# Nanobody mutations against molybdopterin synthase

The target is the catalytic subunit of bacterial molybdopterin synthase.

Target sequence: MSVRVQSEPFDMGAEVAAFSDTTAGAGAVVTFSGLVRDEGGMMQTMEIEHYPGMTEKALTAIESEANARWGLTGTLIIHRYGTLSPGEQIMMVATAARHRADAFAAAAFLMDYLKSRAPFWKKETGAKGTTWVDAKDEDEAALDRWSDQREGRGPES

Starting nanobody, numbered sequentially along the chain: DVQLVESGGGLVQAGGSLRLSCAASGFTVSRYFMYWGRQAPGKGREWVSDIFLNFSEKYYASSVKGRFTISRDNAKNTLYLQMNNLKPEDTALYYCVKVNAGSGPGSDVWGQGTQVTVSS

Predicted starting complex, target first:
């Protein structure tokens, strides 16, 4: 398991290669990266702020939960902060598992919680000025598929 | 209307115990990152303990680990901080915080706090 919160760009190709080399027993690796959208040239910058210390704790907890749920052989989260331009990579996640279904499910879980619960705040600056990006309703709804919704039943009966 | 109301503070002698409560309304505590913080007179804010979402893992500042226990009662939508073996250094205003993602810095919701005073 590895979590990095950094201002510097990262080399996704190199990170995936290194990650894959360390995931003994894996039959699948899944990776995702988010980029700053160009928005047809309308957006000039994205500024990402985080909560030093607390952001790392949140990401580590989300990563630990994914490992526990799907028995992963490896996980990686890298997330940038600071001023980013369109086309730059914001973040990446990687999951490794014996079977691809677990690797995919865990990657989706990481992304859903990272988008909706990790303390990152995004400020977009463009032709009309600067606004903070609010969470979308569909991002909130995505978390429901990971919740234990069964009343009166524990994880072991 | 999101609201956090802390209670359970007071005056206690060193070595004593208190249990703080943070009653939440307007949201479900188990769906968010929640933490306890404190602020001693004339000092900056200090993170004390947190509990993540519906996950079971709990985290503590090194100065309180082994003495403080964070917990949550989902049926009452309430966060707790059990404080044992209190020291004069623990004297502070204690508050709970709901962390918001994506709404900008300062979008976190804070309670008014409950005063804890530990006499030597």
């Amino acid at each position: 398991m590895s979590v990095r919160v950094q201002s510097e760009p990262f080399d996704m190709g190199a990170e995936v290669a290194a990650f894959s080399d360390t995931t003994a027993g894996a039959g699948a690796v899944v990776t995702f990266s988010g980029l700053v959208r160009d928005e047809g040239g309308m957006m000039q910058t994205m500024e990402i702020e985080h909560y030093p210390g607390m952001t790392e704790k949140a990401l580590t907890a989300i990563e630990s939960e994914a490992n526990a749920r799907w028995g992963l052989t490896g996980t990686l989260i890298i997330h940038r902060y600071g001023t980013l331009s369109p086309g730059e990579q914001i973040m990446m996640v990687a999951t490794a598992a014996r079977h691809r279904a677990d690797a995919f499910a865990a990657a989706a879980f990481l992304m859903d919680y990272l988008k909706s619960r990790a303390p990152f705040w995004k400020k977009e600056t463009g032709a009309k000025g600067t606004t903070w990006v609010d969470a979308k309703d569909e991002d909130e709804a995505a978390l429901d598929r990971w919740s234990d919704q069964r009343e009166g039943r524990g994880p072991e009966s | 209307d999101v609201q956090l109301v802390e209670s359970g503070g007071g005056l206690v002698q060193a070595g004593g115990s208190l249990r703080l409560s943070c009653a939440a309304s307007g949201f479900t505590v188990s769906r968010y990152f929640m933490y306890w913080g404190r602020q001693a007179p004339g000092k900056g804010r200090e993170w004390v303990s947190d509990i993540f979402l519906n996950f079971s893992e709990k985290y503590y500042a090194s100065s309180v680990k082994g003495r403080f226990t964070i917990s949550r009662d989902n049926a009452k939508n309430t966060l707790y901080l059990q404080m044992n073996n209190l020291k004069p250094e623990d004297t502070a205003l204690y508050y709970c915080v709901k962390v918001n993602a994506g709404s900008g810095p300062g979008s976190d919701v804070w309670g008014q706090g409950t005063q804890v005073t530990v006499s030597s």

All structures and outcomes here are computed predictions, and none has been tested by experiment.

## Arginine 31 to tyrosine, phenylalanine 33 to tyrosine

What do two new tyrosines do in CDR1? The mutant ranks far worse than its parent, the starting design, and is dropped. In the parent, Arg31 forms a salt bridge with target Asp144, while Phe33 rests on target Met54 and Ala58. The mutant cannot be placed reliably, so the cause is uncertain, though it removes a charge and adds a hydroxyl at a nonpolar contact.

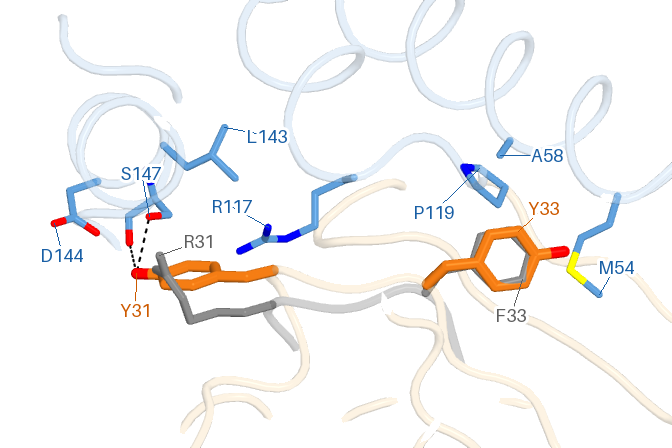
Arginine 31 and phenylalanine 33 to tyrosine, with old side chains gray, new ones orange, and target residues, including Met54, Ala58 and Asp144, blue. The close-ups each come from a single predicted structure, whose polar contacts are dashed; the text follows the consensus of the predictions, so the two can differ.

## Tyrosine 32 to aspartate, phenylalanine 55 to lysine

How do charges compare with these two rings? The pair is predicted to be neutral, and the parent stays. As the binder shifts, Lys55 gives up the ring's contacts with target Ala61, Ile62, Phe109 and Tyr113, lying against Glu65 and Ala68. Binder Asp32 gains a salt bridge to target Arg117, which may offset that loss.

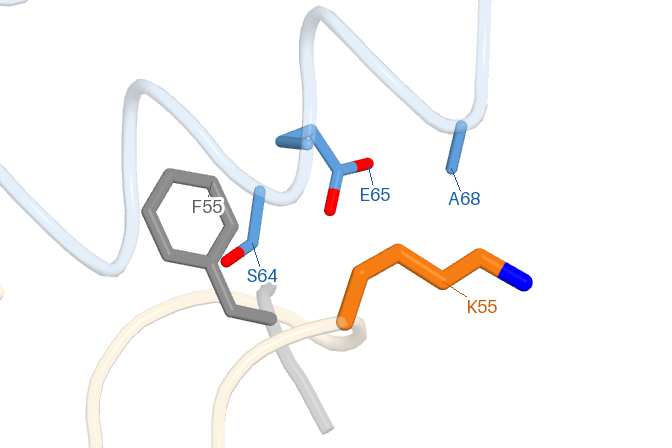
Phenylalanine 55 to lysine near target Glu65 and Ala68, with the parent overlaid on the new pose.

## Glycine 104 to tyrosine, serine 107 to valine

Does extra bulk in CDR3 matter? The mutant ranks level with the parent and is not kept. Tyr104 lies against target Trp132 and makes a backbone hydrogen bond to Trp121, while Val107 has no lasting contact. Binder Gly102 loses its hydrogen bond to target Phe120, so gains and losses may cancel.

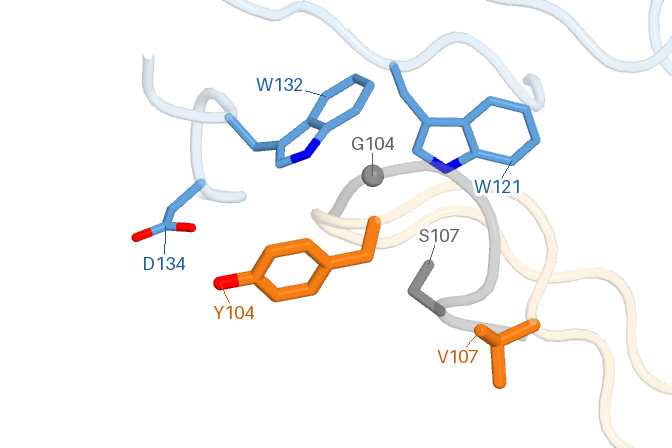
Glycine 104 to tyrosine and serine 107 to valine, with target Trp121 and Trp132.

## Leucine 53 to glycine, serine 56 to proline

How does CDR2 take a glycine and a proline? They are predicted to weaken binding, so the parent stands. Leu53 fits against target Tyr113 and Arg117, contacts that glycine has no side chain to make, and Pro56 only grazes target Glu65. Lost packing is a plausible cause, although either mutation could also alter the loop's shape.

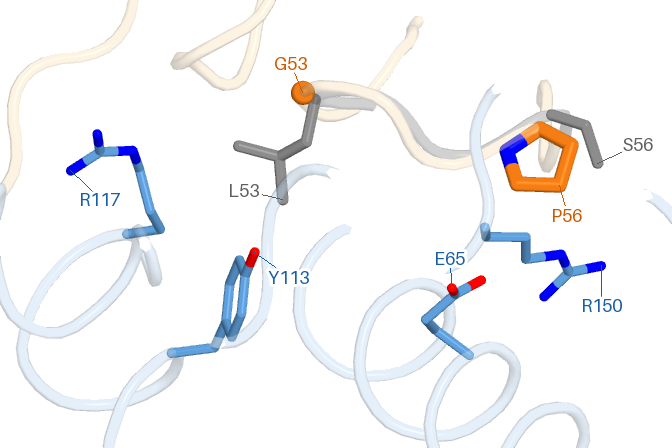
Leucine 53 to glycine and serine 56 to proline, with target Glu65, Tyr113 and Arg117.

## Arginine 31 to serine, phenylalanine 33 to glutamine

What follows from uncharged polar residues here? The calculation disfavors the mutant, which is set aside. Ser31 keeps the backbone hydrogen bond to target Arg117 but loses the salt bridge to Asp144. Gln33 only brushes target Met54 and Ala58, a nonpolar patch that probably prefers a hydrophobic partner.

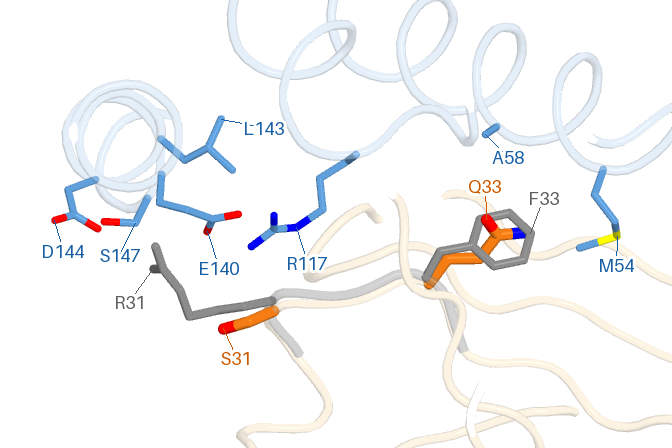
Arginine 31 to serine and phenylalanine 33 to glutamine, with target Met54, Ala58, Arg117 and Asp144.

## Phenylalanine 33 to tryptophan, lysine 58 to proline

What about a larger ring in CDR1 and a proline in CDR2? This mutant is expected to be a weaker binder and is discarded. The parent's Phe33 touches target Met54 and Ala58, whereas its Lys58 has no stable contact. Tryptophan might crowd the patch, or proline might distort the backbone, but the mutant has no dependable pose to settle the matter.

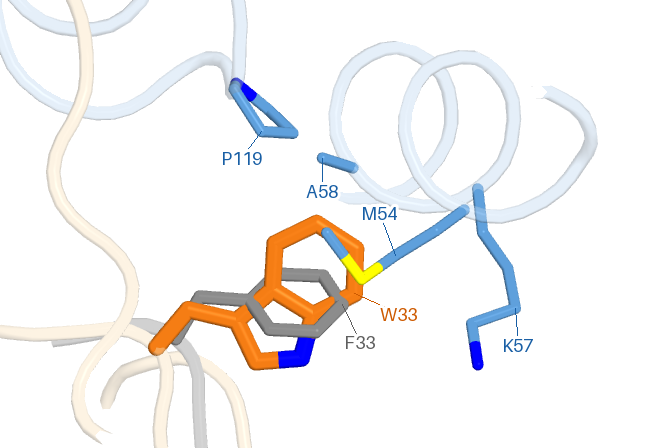
Phenylalanine 33 to tryptophan, with target Met54, Lys57, Ala58 and Pro119.

## Glutamate 57 to tyrosine, glycine 104 to arginine

What happens when two positions with little contact grow larger? The mutant ranks better and becomes the parent. Tyr57 now reaches target Ala61, while Arg104 lies against target Trp132 and makes a backbone hydrogen bond to Trp121. Arginine's long chain and flat, charged tip generally suit aromatic surfaces, but either mutation could account for the gain.

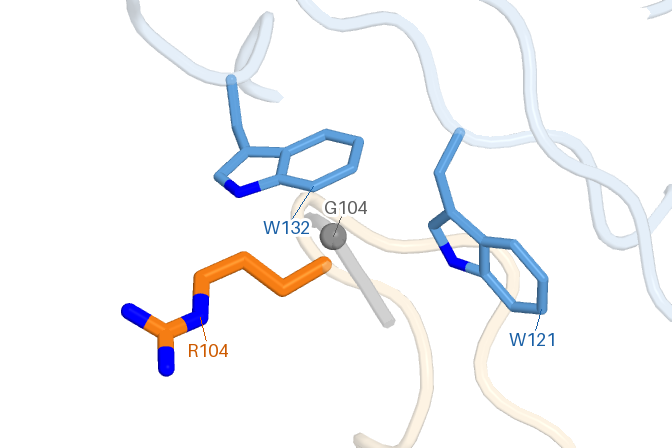
Glycine 104 to arginine, with target Trp121 and Trp132.

## Phenylalanine 52 to leucine, serine 107 to threonine

How do two conservative mutations fare? Together they are predicted to be deleterious, and neither is kept. Phe52 spans Ala58, Ala61 and Ile62 on a target helix, but leucine reaches only Ala61. Thr107 also loses a faint contact with target Trp121. The helix seems to favor the broader coverage of a ring.

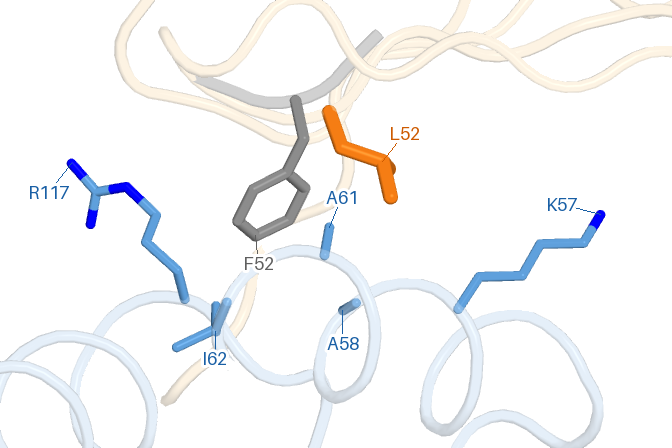
Phenylalanine 52 to leucine, with target Ala58, Ala61 and Ile62.

## Alanine 101 to glycine, arginine 104 to tyrosine

What if CDR3 sheds a methyl group and swaps a charge for a ring? Predicted binding is about the same, and the parent remains. Gly101 only skims target Arg117 and Ala118, where alanine sits snugly. Tyr104 retains the backbone hydrogen bond to target Trp121 but loses the packing against Trp132. Neither side-chain contact appears essential here.

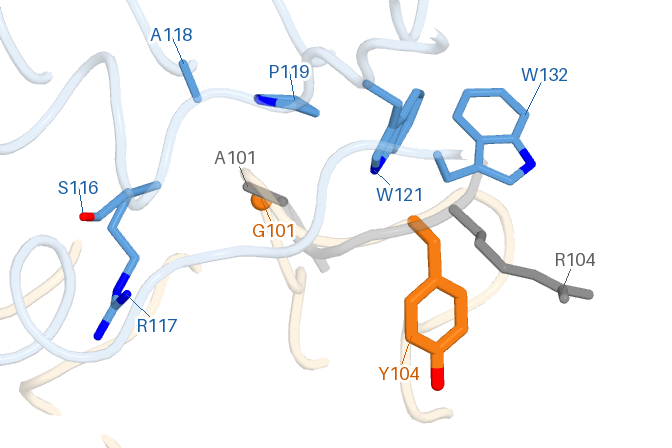
Alanine 101 to glycine and arginine 104 to tyrosine, with target Arg117, Ala118, Trp121 and Trp132.

## Arginine 31 to asparagine, phenylalanine 52 to tyrosine

What comes of removing a charge and adding a hydroxyl? The calculation has no clear preference, so the parent is retained. Asn31 loses salt bridges to target Glu140 and Asp144 but preserves the backbone hydrogen bond to Arg117, suggesting that the charge is dispensable. Tyr52 still covers the target helix, at Lys57, Ala58 and Ala61.

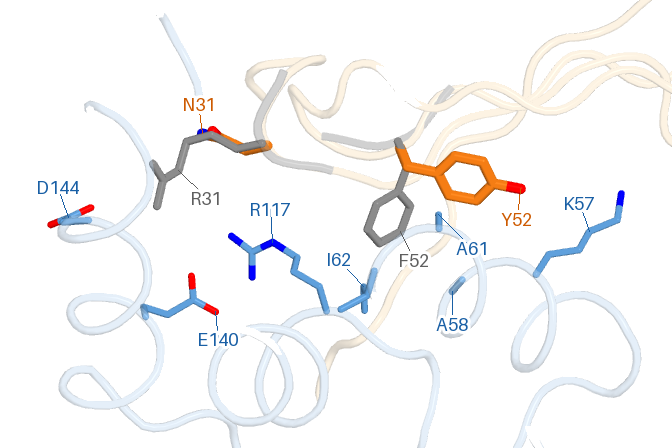
Arginine 31 to asparagine and phenylalanine 52 to tyrosine, with target Ala58, Ala61, Arg117 and Asp144.

## Serine 103 to tyrosine, proline 105 to phenylalanine

How do two more aromatic residues affect CDR3? The mutant ranks worse and goes no further. Tyr103 trades a hydrogen bond to target Asp134 for contacts with His79, Lys115, Phe120 and Lys122. Phe105 keeps target Trp132 but loses Trp121, and binder Arg104 comes off Trp132. The new contacts apparently fail to replace the original loop's fit.

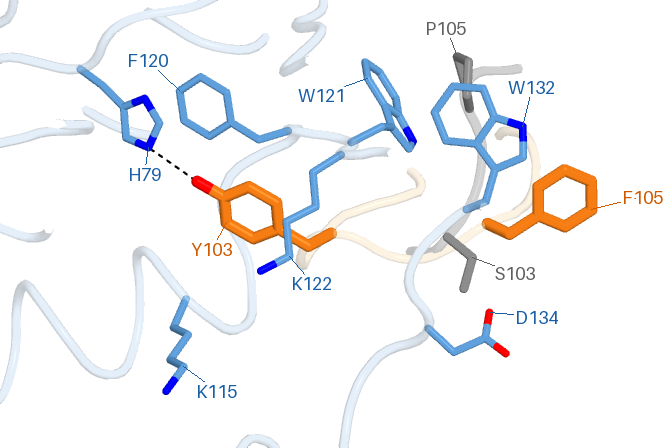
Serine 103 to tyrosine and proline 105 to phenylalanine near target His79, Trp121, Trp132 and Asp134, with the parent overlaid on the new pose.

## Phenylalanine 33 to arginine, aspartate 50 to glutamine

What does a more positive binding face do? It is strongly disfavored by the calculation, leaving the parent in place. There, Asp50 pairs with target Lys57, and Phe33 covers target Met54, Lys57 and Ala58. No trustworthy pose emerges for the mutant, but removing the lysine's partner while adding a positive charge nearby could cause repulsion.

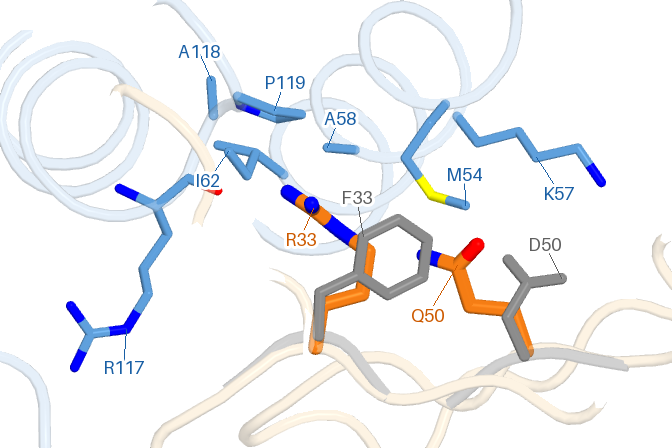
Phenylalanine 33 to arginine and aspartate 50 to glutamine, overlaid on the parent's pose near target Met54, Lys57 and Ala58.

## Tyrosine 57 to threonine, asparagine 100 to glycine

Does shrinking these side chains make a difference? The change is predicted to be neutral and is not adopted. Thr57 leaves target Ala61 and just brushes Ser64, while Gly100 loses a backbone hydrogen bond to target Trp121. These contacts seem to be ones the interface can spare.

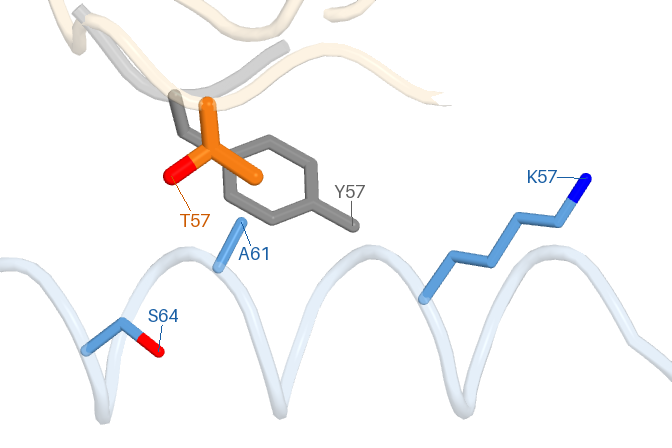
Tyrosine 57 to threonine, with target Lys57, Ala61 and Ser64.

## Leucine 53 to phenylalanine, tyrosine 57 to threonine

What if the same threonine comes with a ring at position 53? This combination is predicted to strengthen binding and becomes the parent. Phe53 keeps leucine's contacts with target Tyr113 and Arg117 and extends to Ile62, while Thr57 maintains contact with target Ala61. Fuller hydrophobic packing is a reasonable explanation, though Phe53 is not tested alone.

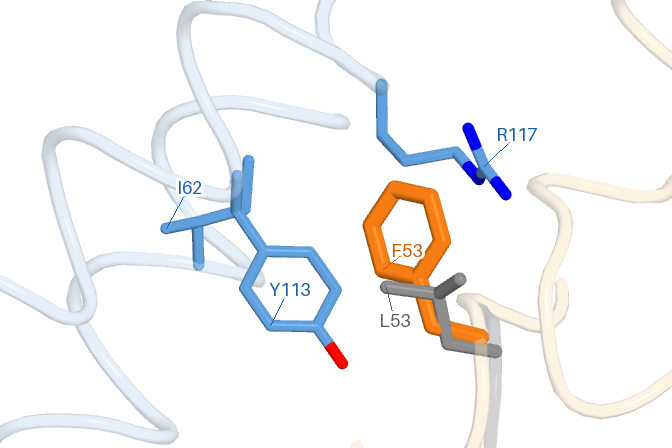
Leucine 53 to phenylalanine, with target Ile62, Tyr113 and Arg117.

## Phenylalanine 33 to tyrosine, phenylalanine 53 to leucine

How does tyrosine at 33 fare when leucine returns to 53? A weaker binder is expected, so both phenylalanines stay. Tyr33 still meets target Met54 and Ala58 but loses Pro119, and Leu53 no longer reaches target Ile62. Either lost nonpolar contact could matter, despite a new hydrogen bond from binder Tyr59 to the backbone of target Lys57.

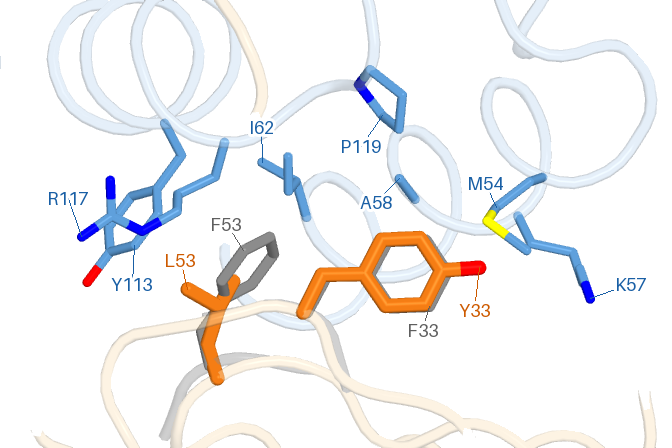
Phenylalanine 33 to tyrosine and phenylalanine 53 to leucine, with target Met54, Ile62 and Pro119.

## Tyrosine 35 to tryptophan, arginine 104 to tyrosine

What is the effect of new rings in CDR1 and CDR3? The ranking hardly moves, and the parent is unchanged. Trp35 loses the hydrogen bond to target Tyr51 but stays against Met54, and Tyr104 takes over arginine's contact with target Trp132. Preserved packing may count for more here than the hydrogen bond.

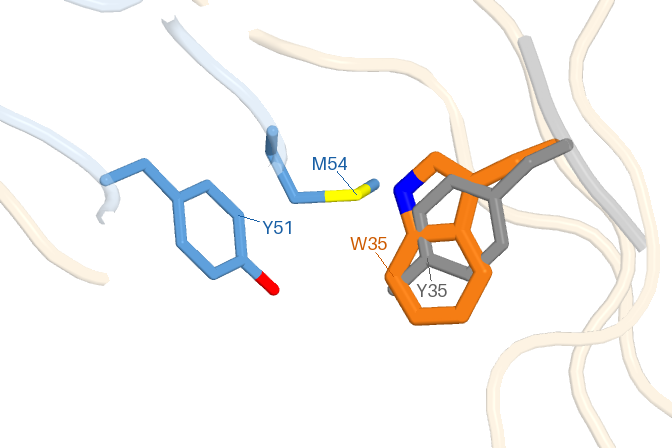
Tyrosine 35 to tryptophan, with target Tyr51 and Met54.

## Phenylalanine 55 to asparagine, arginine 104 to methionine

What if position 55 turns polar and position 104 nonpolar? Predicted binding is much weaker, and the mutant is rejected. The parent's Phe55 nestles among target Ala61, Ile62, Glu65, Phe109 and Tyr113, and its Arg104 leans on target Trp132. A small amide probably fills the largely hydrophobic site poorly, but the mutant's placement is uncertain, and methionine may contribute.

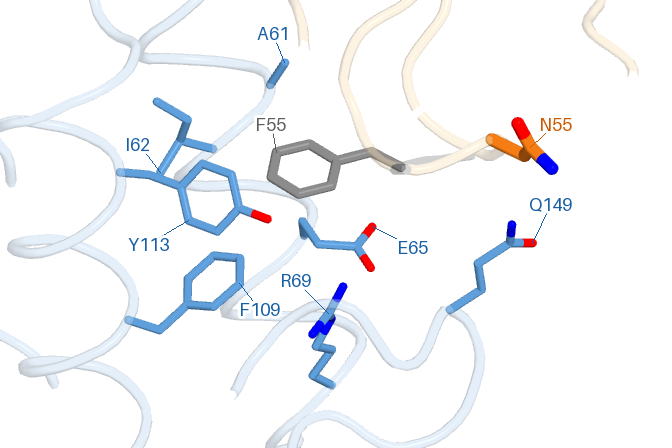
Phenylalanine 55 to asparagine, overlaid on the parent's pose near target Ile62, Phe109 and Tyr113.

## Phenylalanine 33 to isoleucine, asparagine 100 to phenylalanine

What results when CDR1 gives up a ring and CDR3 takes one on? The calculation favors this mutant, and both mutations are kept. Ile33 retains target Met54 and Pro119 but not Ala58. Phe100 loses the backbone hydrogen bond to target Trp121 and scarcely touches it.

These direct contacts do not explain the gain. However, binder Phe52 and Val99 now both meet target Met54, and Val99 trades target Pro119 for Tyr51. A compact hydrophobic residue at 33 may let them settle closer, though neither mutation can be credited alone.

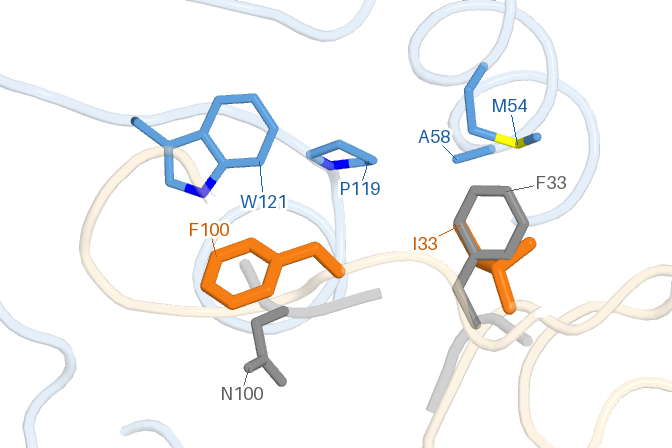
Phenylalanine 33 to isoleucine and asparagine 100 to phenylalanine, with target Met54, Pro119 and Trp121.

## What this target wants from a binder

This last mutant is the best overall and ranks far better than the start. It carries forward Ile33, Phe53, Thr57, Phe100 and Arg104.

Final sequence: DVQLVESGGGLVQAGGSLRLSCAASGFTVSRYIMYWGRQAPGKGREWVSDIFFNFSTKYYASSVKGRFTISRDNAKNTLYLQMNNLKPEDTALYYCVKVFAGSRPGSDVWGQGTQVTVSS

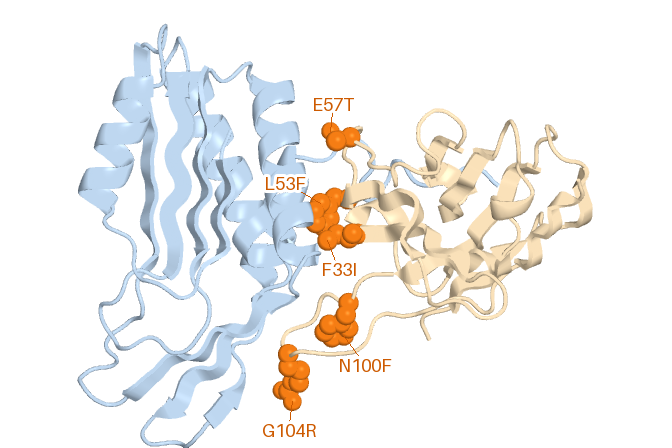
The final complex, with the target pale blue, the binder pale orange and side chains that differ from the start as orange spheres.

The predictions favor aromatic side chains at binder positions 52, 53 and 55, covering the target's helical surface around Ala58, Ala61, Ile62, Phe109 and Tyr113. At binder position 33, they favor isoleucine or phenylalanine against target Met54 and Pro119. Nearby, the best design keeps Asp50 paired with target Lys57.

In CDR3, the favored arrangement has Ser103 hydrogen bonding to target Asp134 and Pro105 against target Trp121 and Trp132. Arginine or tyrosine can serve at binder position 104, and positions 31, 35, 57 and 100 also allow some variety.

The calculation disfavors mutants with polar, charged or larger residues at binder position 33, leucine at 52, glycine at 53, asparagine at 55, or aromatic residues at both 103 and 105. Lysine at 55 is tolerated alongside Asp32, in a shifted pose. Because every mutant carries two mutations, these preferences for single positions remain inferences.